# Substitutions in a nanobody directed at a DUF309 protein

## The starting design

The starting design was a 118-residue nanobody (VHH) modelled against a DUF309 domain-containing protein from Bacillales. All structures and binding effects described here were computed, and would need testing at the bench.

Target sequence: MKSSYHPLYVEFFKCYHREEYWEAHEVLEELWQTQRENDFYHGLIQIAAIMHQLKRGKVRGARKLADSAFRYLTPFAPSKDGVAVDEVLAWLKKCLELLPEGIEKMDPGKVEQLGIGTCRLPAL

Starting nanobody: EVQLVESGGGLVQPGGSLRLSCAASGFTISRSSMSWVRQAPGKGLEWIGRIFRYGTKNYNPSLQSLVTISRDNSKNTLYLQMNSLRAEDTATYYCARGLSIDIDEYYWGQGTTVTVSS

Here is the predicted structure of the unmutated complex.
């Protein structure tokens, strides 16, 4: 039996799993326009934004987003709407531990070597 | 590689209408949110509105009755329809790709100038 999730919520995960992180960000931001106080959507939007920034080596931006996403998503632990929020929070802590402070950008290949990996999200 | 080229500006009389175009290249506008902004002479930037990938539109409340954003995906082109133009609508009008609140990545056109005068 399939859950009755909003089509744009589902599309966010489809874009995310195709590694289309800019597109995923914009898809969920569109849904969020109808619920601007929805911190869960805002936090997930930021997960896609982090992945986009990591791919571009934008480590300062990724760190700021990780800090913010942690605060937005914390109230929804351990899980919400198919997302294992506690696992996402653990991944965000990993970002904050491994991403270097004091620099704006580094080579994307070196970011990949940090072993942060991809934030795991469900395939809805 | 992303380029945005605005056109359709010019001189128009008060009460008139004008449609601006923004031709996009280097990406597919139907897969991205697109915005219009303007800058009146000697003023800061003023956001006009945004159209999202699946058609949701948001407008500046002070301009909402005067403007309509649309796009033609087959031409990869964004439009701004402006009606009942006033002297205070004199500005340079820009289109922009995905003015994201979380990502500091903006692609802007060169702008097209609209002058509303008798």
């Amino acid at each position: 039996m399939k859950s009755s999730y909003h089509p744009l919520y589902v599309e966010f995960f489809k874009c995310y799993h195709r590694e289309e992180y800019w597109e995923a960000h914009e898809v969920l931001e569109e849904l969020w326009q109808t619920q601007r106080e929805n911190d869960f959507y805002h936090g997930l939007i930021q997960i896609a934004a982090i992945m986009h920034q990591l791919k571009r080596g934008k480590v300062r931006g990724a760190r700021k987003l990780a800090d913010s996403a942690f605060r937005y998503l914390t109230p929804f632990a351990p899980s919400k709407d198919g997302v294992a929020v506690d696992e996402v929070l653990a991944w965000l802590k990993k970002c904050l531990e491994l991403l270097p402070e004091g620099i704006e950008k580094m080579d994307p290949g070196k970011v990949e070597q940090l072993g942060i990996g991809t934030c795991r999200l469900p395939a809805l | 590689e992303v380029q945005l080229v605005e056109s359709g500006g010019g001189l128009v009389q008060p009460g008139g209408s004008l449609r601006l175009s923004c031709a996009a290249s280097g990406f597919t506008i139907s897969r991205s949110s697109m915005s219009w902004v303007r800058q009146a002479p000697g003023k800061g930037l003023e956001w006009i509105g945004r159209i999202f990938r699946y058609g949701t539109k948001n407008y500046n409340p002070s301009l909402q009755s005067l403007v309509t954003i649309s796009r033609d995906n087959s031409k990869n082109t964004l439009y701004l329809q402006m009606n009942s133009l006033r002297a205070e609508d004199t500005a340079t009008y820009y289109c922009a790709r995905g003015l994201s609140i979380d990502i500091d990545e903006y692609y802007w056109g060169q702008g097209t100038t609209v002058t509303v005068s008798s």

Residues were numbered sequentially along each chain, not by an antibody scheme. The nanobody sat on a largely helical surface, with CDR2 over an acidic patch. Binder R50 formed a salt bridge with target E29, binder F52 lay against target E29, E30 and Q33, and binder R53 through T56 made backbone hydrogen bonds to target E30. In CDR1, S33 hydrogen-bonded to target E26. In CDR3, I103 rested among target W22, H25, A49 and H52, and E105 paired with target R56.

## The CDR2 contact at position 52

F52L in the binder was expected to lower affinity for the target sharply. The phenylalanine had covered target E29, E30 and Q33, whereas the mutant could not be placed reliably. Leucine is also hydrophobic, but a flat ring probably made a better cover for the aliphatic stems of these polar side chains. The starting design remained the parent sequence.

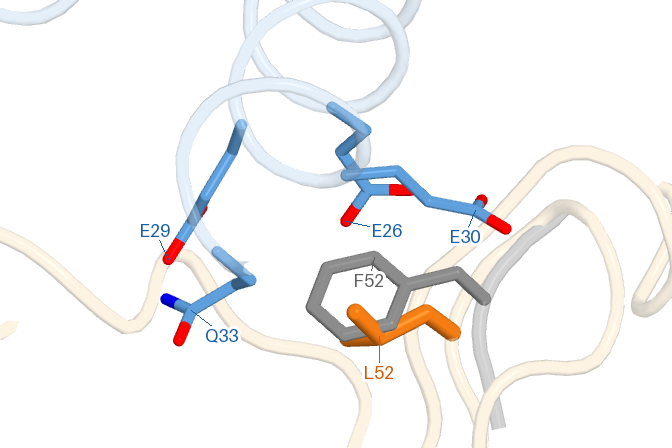
Binder F52L beside target E26, E29, E30 and Q33, with the old side chain gray, the new one orange and target residues blue. Dashes in these pictures mark polar contacts in a single prediction; the text follows the consensus of the predictions, so the two can differ.

## CDR3 and position 33 of CDR1

I101P strengthened predicted binding to the target and was carried forward. The isoleucine had touched target W32, while the proline made no persistent contact, so the contacts did not explain the gain. Proline restricts backbone rotation and may have steadied a useful loop shape.

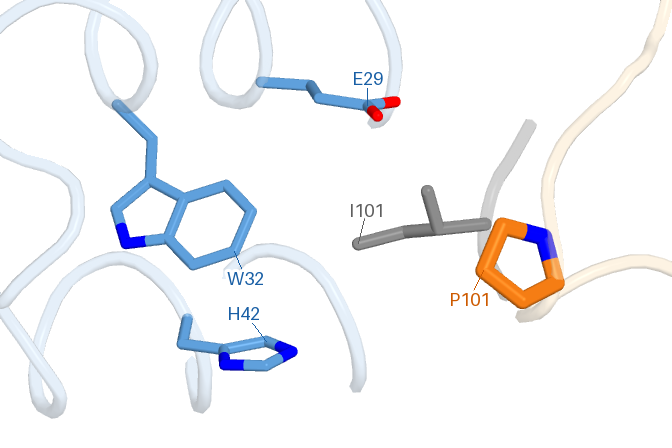
Binder I101P with target E29, W32 and H42.

L99E was flagged by the calculation as probably far looser than the parent sequence, and was dropped. The leucine had no lasting target contact, yet the mutant had no dependable binding mode. No lost contact accounted for this, although the added charge may have disturbed the loop in this background.

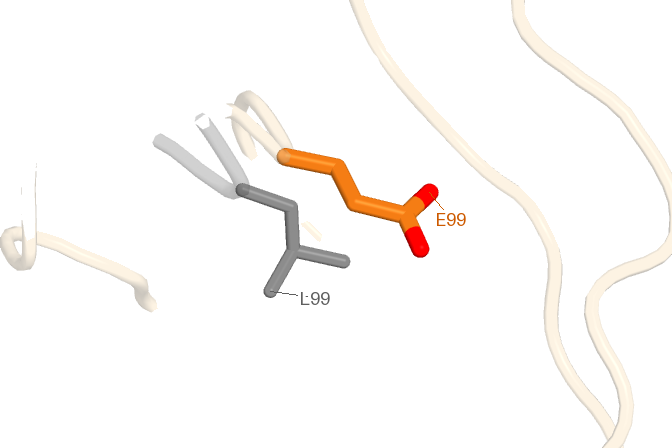
Binder L99E, with no target residue near enough to be drawn.

Checked in silico, G98E+D102E+I103P looked about level with the parent sequence, which was retained. The nanobody shifted, and E98 made a backbone hydrogen bond to target W22, which the glycine had only grazed. Binder position 102 exchanged packing against target L65 for a salt bridge with target K58, but came near the like charge of target E104. P103 gave up the isoleucine's contacts with target W22, H25, A49 and H52.

Elsewhere in the binder, L99 gained a backbone hydrogen bond to target H52, and P101 settled against target W22 and Q53. S100 lost its hydrogen bond to target H25, and D104 its salt bridge with target K58. Gains and losses apparently cancelled.

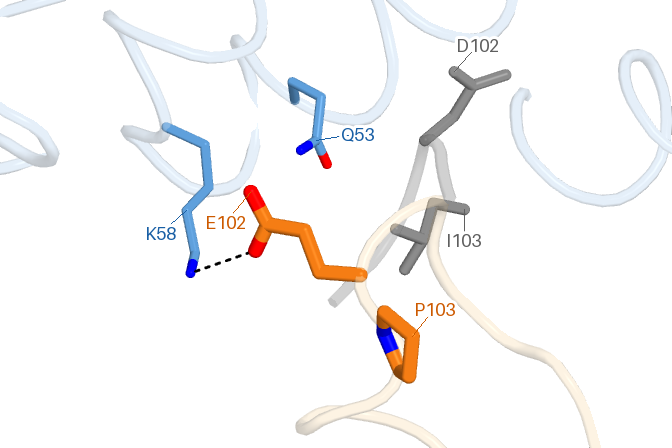
Binder D102E+I103P with target Q53 and K58, the old binder superimposed on the new pose.

S33A+L99E+S100G was expected to strengthen the complex, and became the parent sequence. A33 kept the backbone hydrogen bond to target E26 and replaced the serine's side-chain bond with packing. E99 made a backbone hydrogen bond to target H52, where the leucine had no steady partner. G100 lost the serine's bond to target H25 and only brushed target W22 and H52.

The nanobody shifted, giving G98 a backbone hydrogen bond to target W22 and seating P101 against target W22 and Q53. Binder R50, D102 and I103 released target E26, L65 and W22, respectively. No single substitution could be credited, but L99E had fared very badly alone, so its effect evidently depended on context. Glycine at the next position may have let the loop accommodate it.

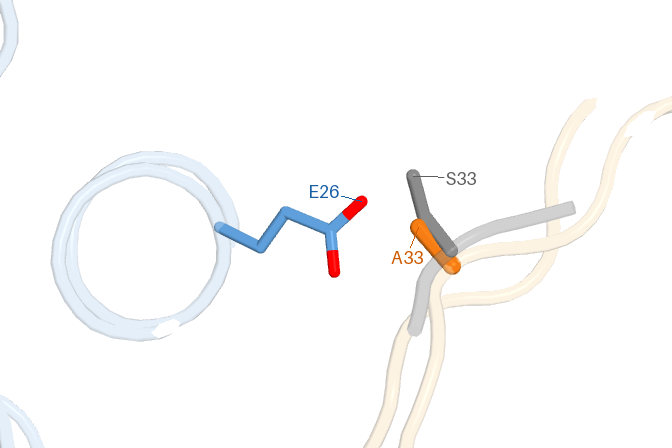
Binder S33A with target E26.

Taken on its own, P101L appeared to strongly disfavor modelled binding, and proline was kept. Leucine still lay against target W22 and Q53, but the nanobody moved, breaking the hydrogen bond from D102 to target Q53 and the salt bridge from D104 to target K58. As with the earlier gain over isoleucine, this suggested that proline mattered for shaping the loop.

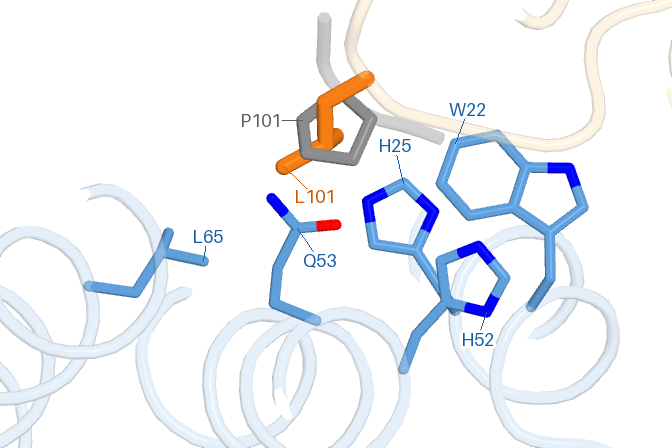
Binder P101L with target W22, H25, H52, Q53 and L65.

E99S in the binder was expected to lower affinity greatly, and was discarded. The glutamate's backbone had bonded to target H52, whereas the mutant found no convincing placement. Serine offers the same backbone groups, so that bond did not explain the result. In this version of the loop, glutamate's length or charge may have helped indirectly.

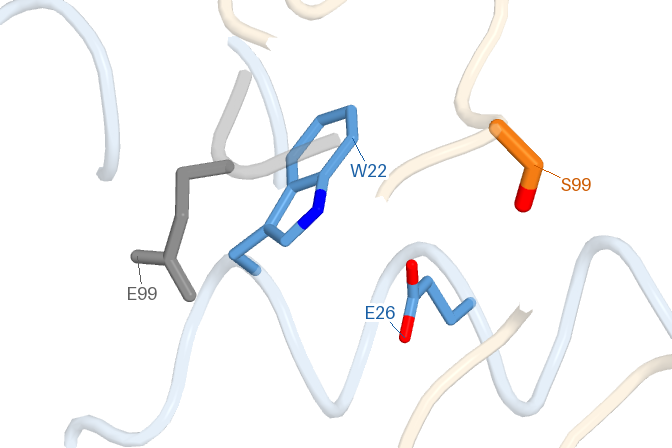
Binder E99S superimposed on the parent pose, with target W22 and E26.

## CDR2 and the CDR3 contacts around it

F52A weakened predicted binding severely and was not kept. Without the ring that had lain across target E29, E30 and Q33, no reliable complex emerged. Since neither leucine nor alanine could stand in, the site seemed to need a broad, probably aromatic surface.

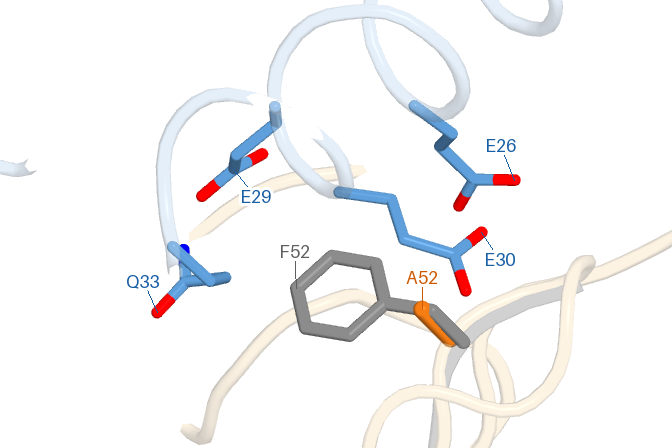
Binder F52A superimposed on the parent pose, with target E26, E29, E30 and Q33.

G100W was flagged in the model as probably much looser than the parent sequence, which stood. Glycine had lightly touched target W22 and H52, and the mutant's position was uncertain. There was probably too little room for an indole ring so close to the target.

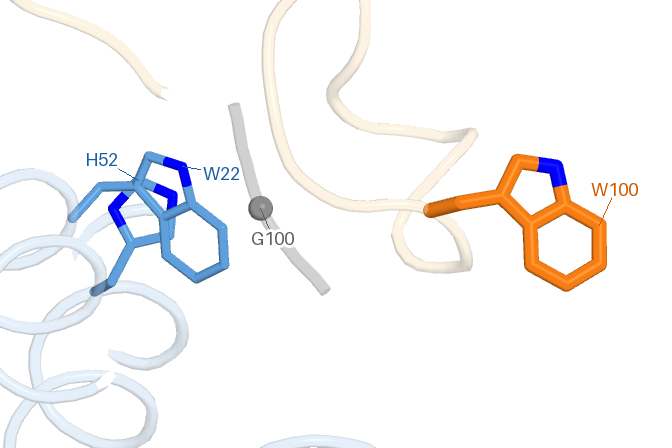
Binder G100W superimposed on the parent pose, with target W22 and H52.

Checked in silico, Y54R looked like a major downgrade and was set aside. The tyrosine had packed against target L8 and E30 and made a backbone hydrogen bond to the latter; the mutant had no trustworthy pose. Although arginine complements an acidic surface in charge, it probably could not reproduce the ring's fit against the target leucine.

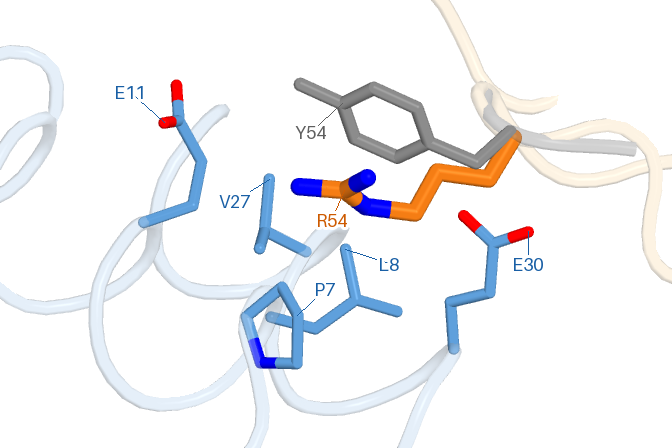
Binder Y54R superimposed on the parent pose, with target P7, L8, E11, V27 and E30.

G100V was expected to weaken the complex greatly, so glycine stayed. Its glancing contact with target W22 and H52 gave way to an unresolved placement. Even this much smaller replacement than tryptophan was unfavorable, suggesting either very tight space or a backbone conformation unsuited to a branched residue.

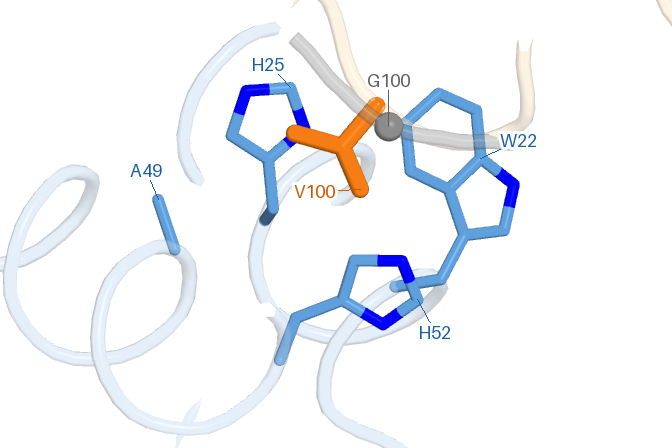
Binder G100V with target W22, H25, A49 and H52.

Taken together, R50V+Y54H+G100Y appeared to disfavor computed binding heavily, and none was retained. The mutant could not be placed with confidence. It removed the charge that paired with target E29, put a smaller, more polar ring where tyrosine had met target L8 and E30, and added bulk beside target W22 and H52. G100Y resembled the unfavorable single substitutions at that position, but its share was not isolated.

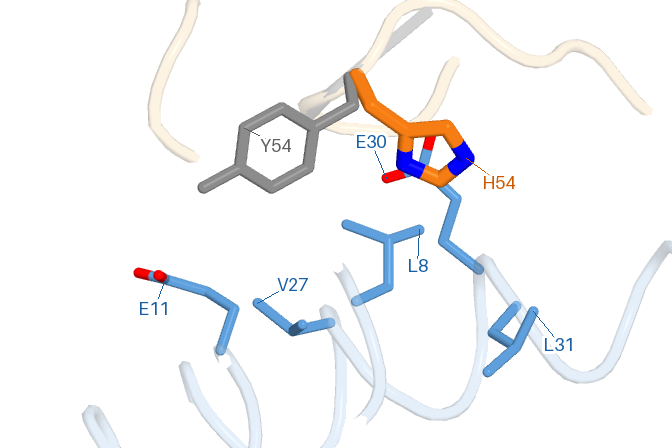
Binder Y54H superimposed on the parent pose, with target L8, E11, V27, E30 and L31.

T56K in the binder was expected to reduce affinity steeply and was dropped. Threonine had hydrogen-bonded to target E30 through backbone and side chain while packing against target E30 and Q33. The lysine mutant had no credible binding mode. A short hydroxyl-bearing residue probably fitted this site better than a long, flexible cation.

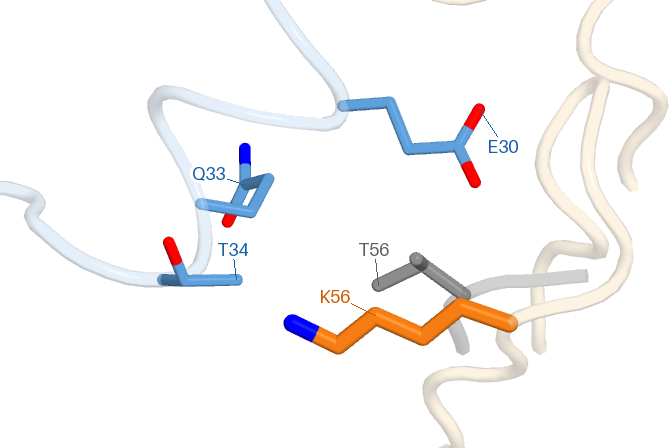
Binder T56K with target E30, Q33 and T34.

G55Y+G100Q+E105L weakened predicted binding drastically, leaving the parent sequence unchanged. G55 had made a backbone hydrogen bond to target E30, G100 had skimmed target W22 and H52, and E105 had formed salt bridges with target R56 and K58. No dependable pose remained. Crowding at either glycine site or loss of the acid could have been responsible.

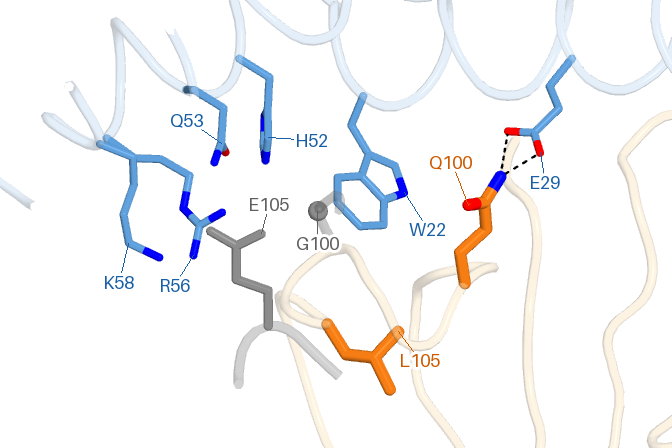
Binder E105L+G100Q with target W22, E29, H52, Q53, R56 and K58.

## CDR1 and the neighboring loops

I29F was flagged by the calculation as probably tighter than the parent sequence, and was carried forward. Neither residue contacted the target persistently, but salt bridges appeared between binder R31 and target E20 and between binder R53 and target E11. The larger ring may have altered packing within the nanobody, positioning CDR1 and CDR2 so that these arginines reached their partners.

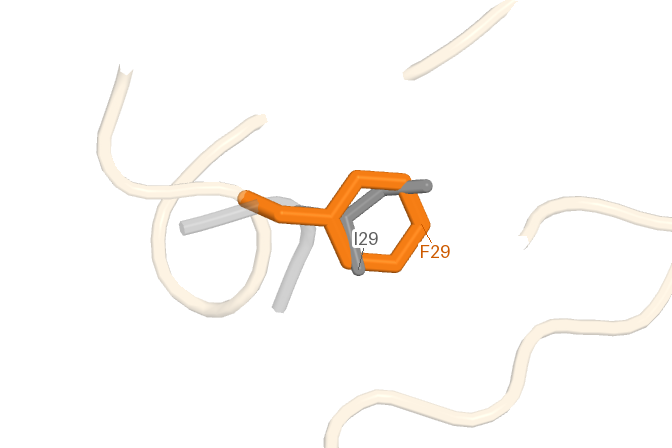
Binder I29F, with no target residue near enough to be drawn.

Checked in silico, A33R+G55Y+P101V looked like a severe downgrade and was not adopted. A33 had sat against target E26, G55 had bonded through its backbone to target E30, and P101 had rested on target W22 and Q53. The mutant could not be positioned reliably. Added bulk at the small residues and loss of proline's constraint were plausible causes, but could not be separated.

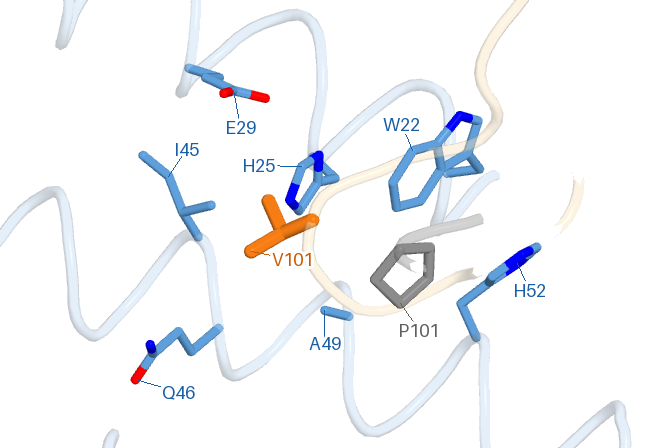
Binder P101V superimposed on the parent pose, with target residues including W22, H25, A49 and H52.

## The complete interface

The best design carried I29F+S33A+L99E+S100G+I101P. It was predicted to bind far better than the starting design, with a confidently modelled interface.

Final nanobody: EVQLVESGGGLVQPGGSLRLSCAASGFTFSRSAMSWVRQAPGKGLEWIGRIFRYGTKNYNPSLQSLVTISRDNSKNTLYLQMNSLRAEDTATYYCARGEGPDIDEYYWGQGTTVTVSS

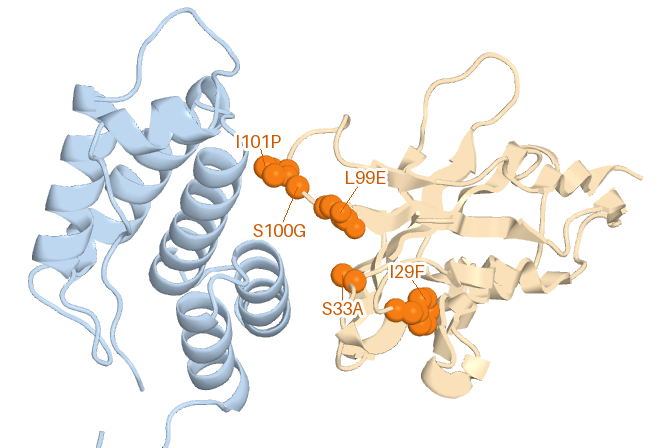
The final complex, with the target pale blue, the binder pale orange and side chains that differ from the start shown as orange spheres.

The predictions favored a binder whose CDR2 fitted closely around target E30, with aromatic rings at positions 52 and 54, glycine at 55 and threonine at 56. Binder R31, R50, R53 and R97 met target E20, E29, E11 and E26, respectively, while acidic D102, D104 and E105 in CDR3 faced the basic patch of target R56 and K58. These charge pairs and G55 were not tested individually.

Near target W22, H52 and Q53, the favored binder segment was E99, G100 and P101, accompanied in CDR1 by a small A33 and a supporting F29. The predictions argued against shrinking binder F52, placing bulky or branched residues at 100, exchanging P101 for an open-chain hydrophobic residue, or introducing E99 without its accompanying substitutions. They also disfavored trading the fitted side chains at binder positions 54 and 56 for positive charge, despite the acidic surface opposite.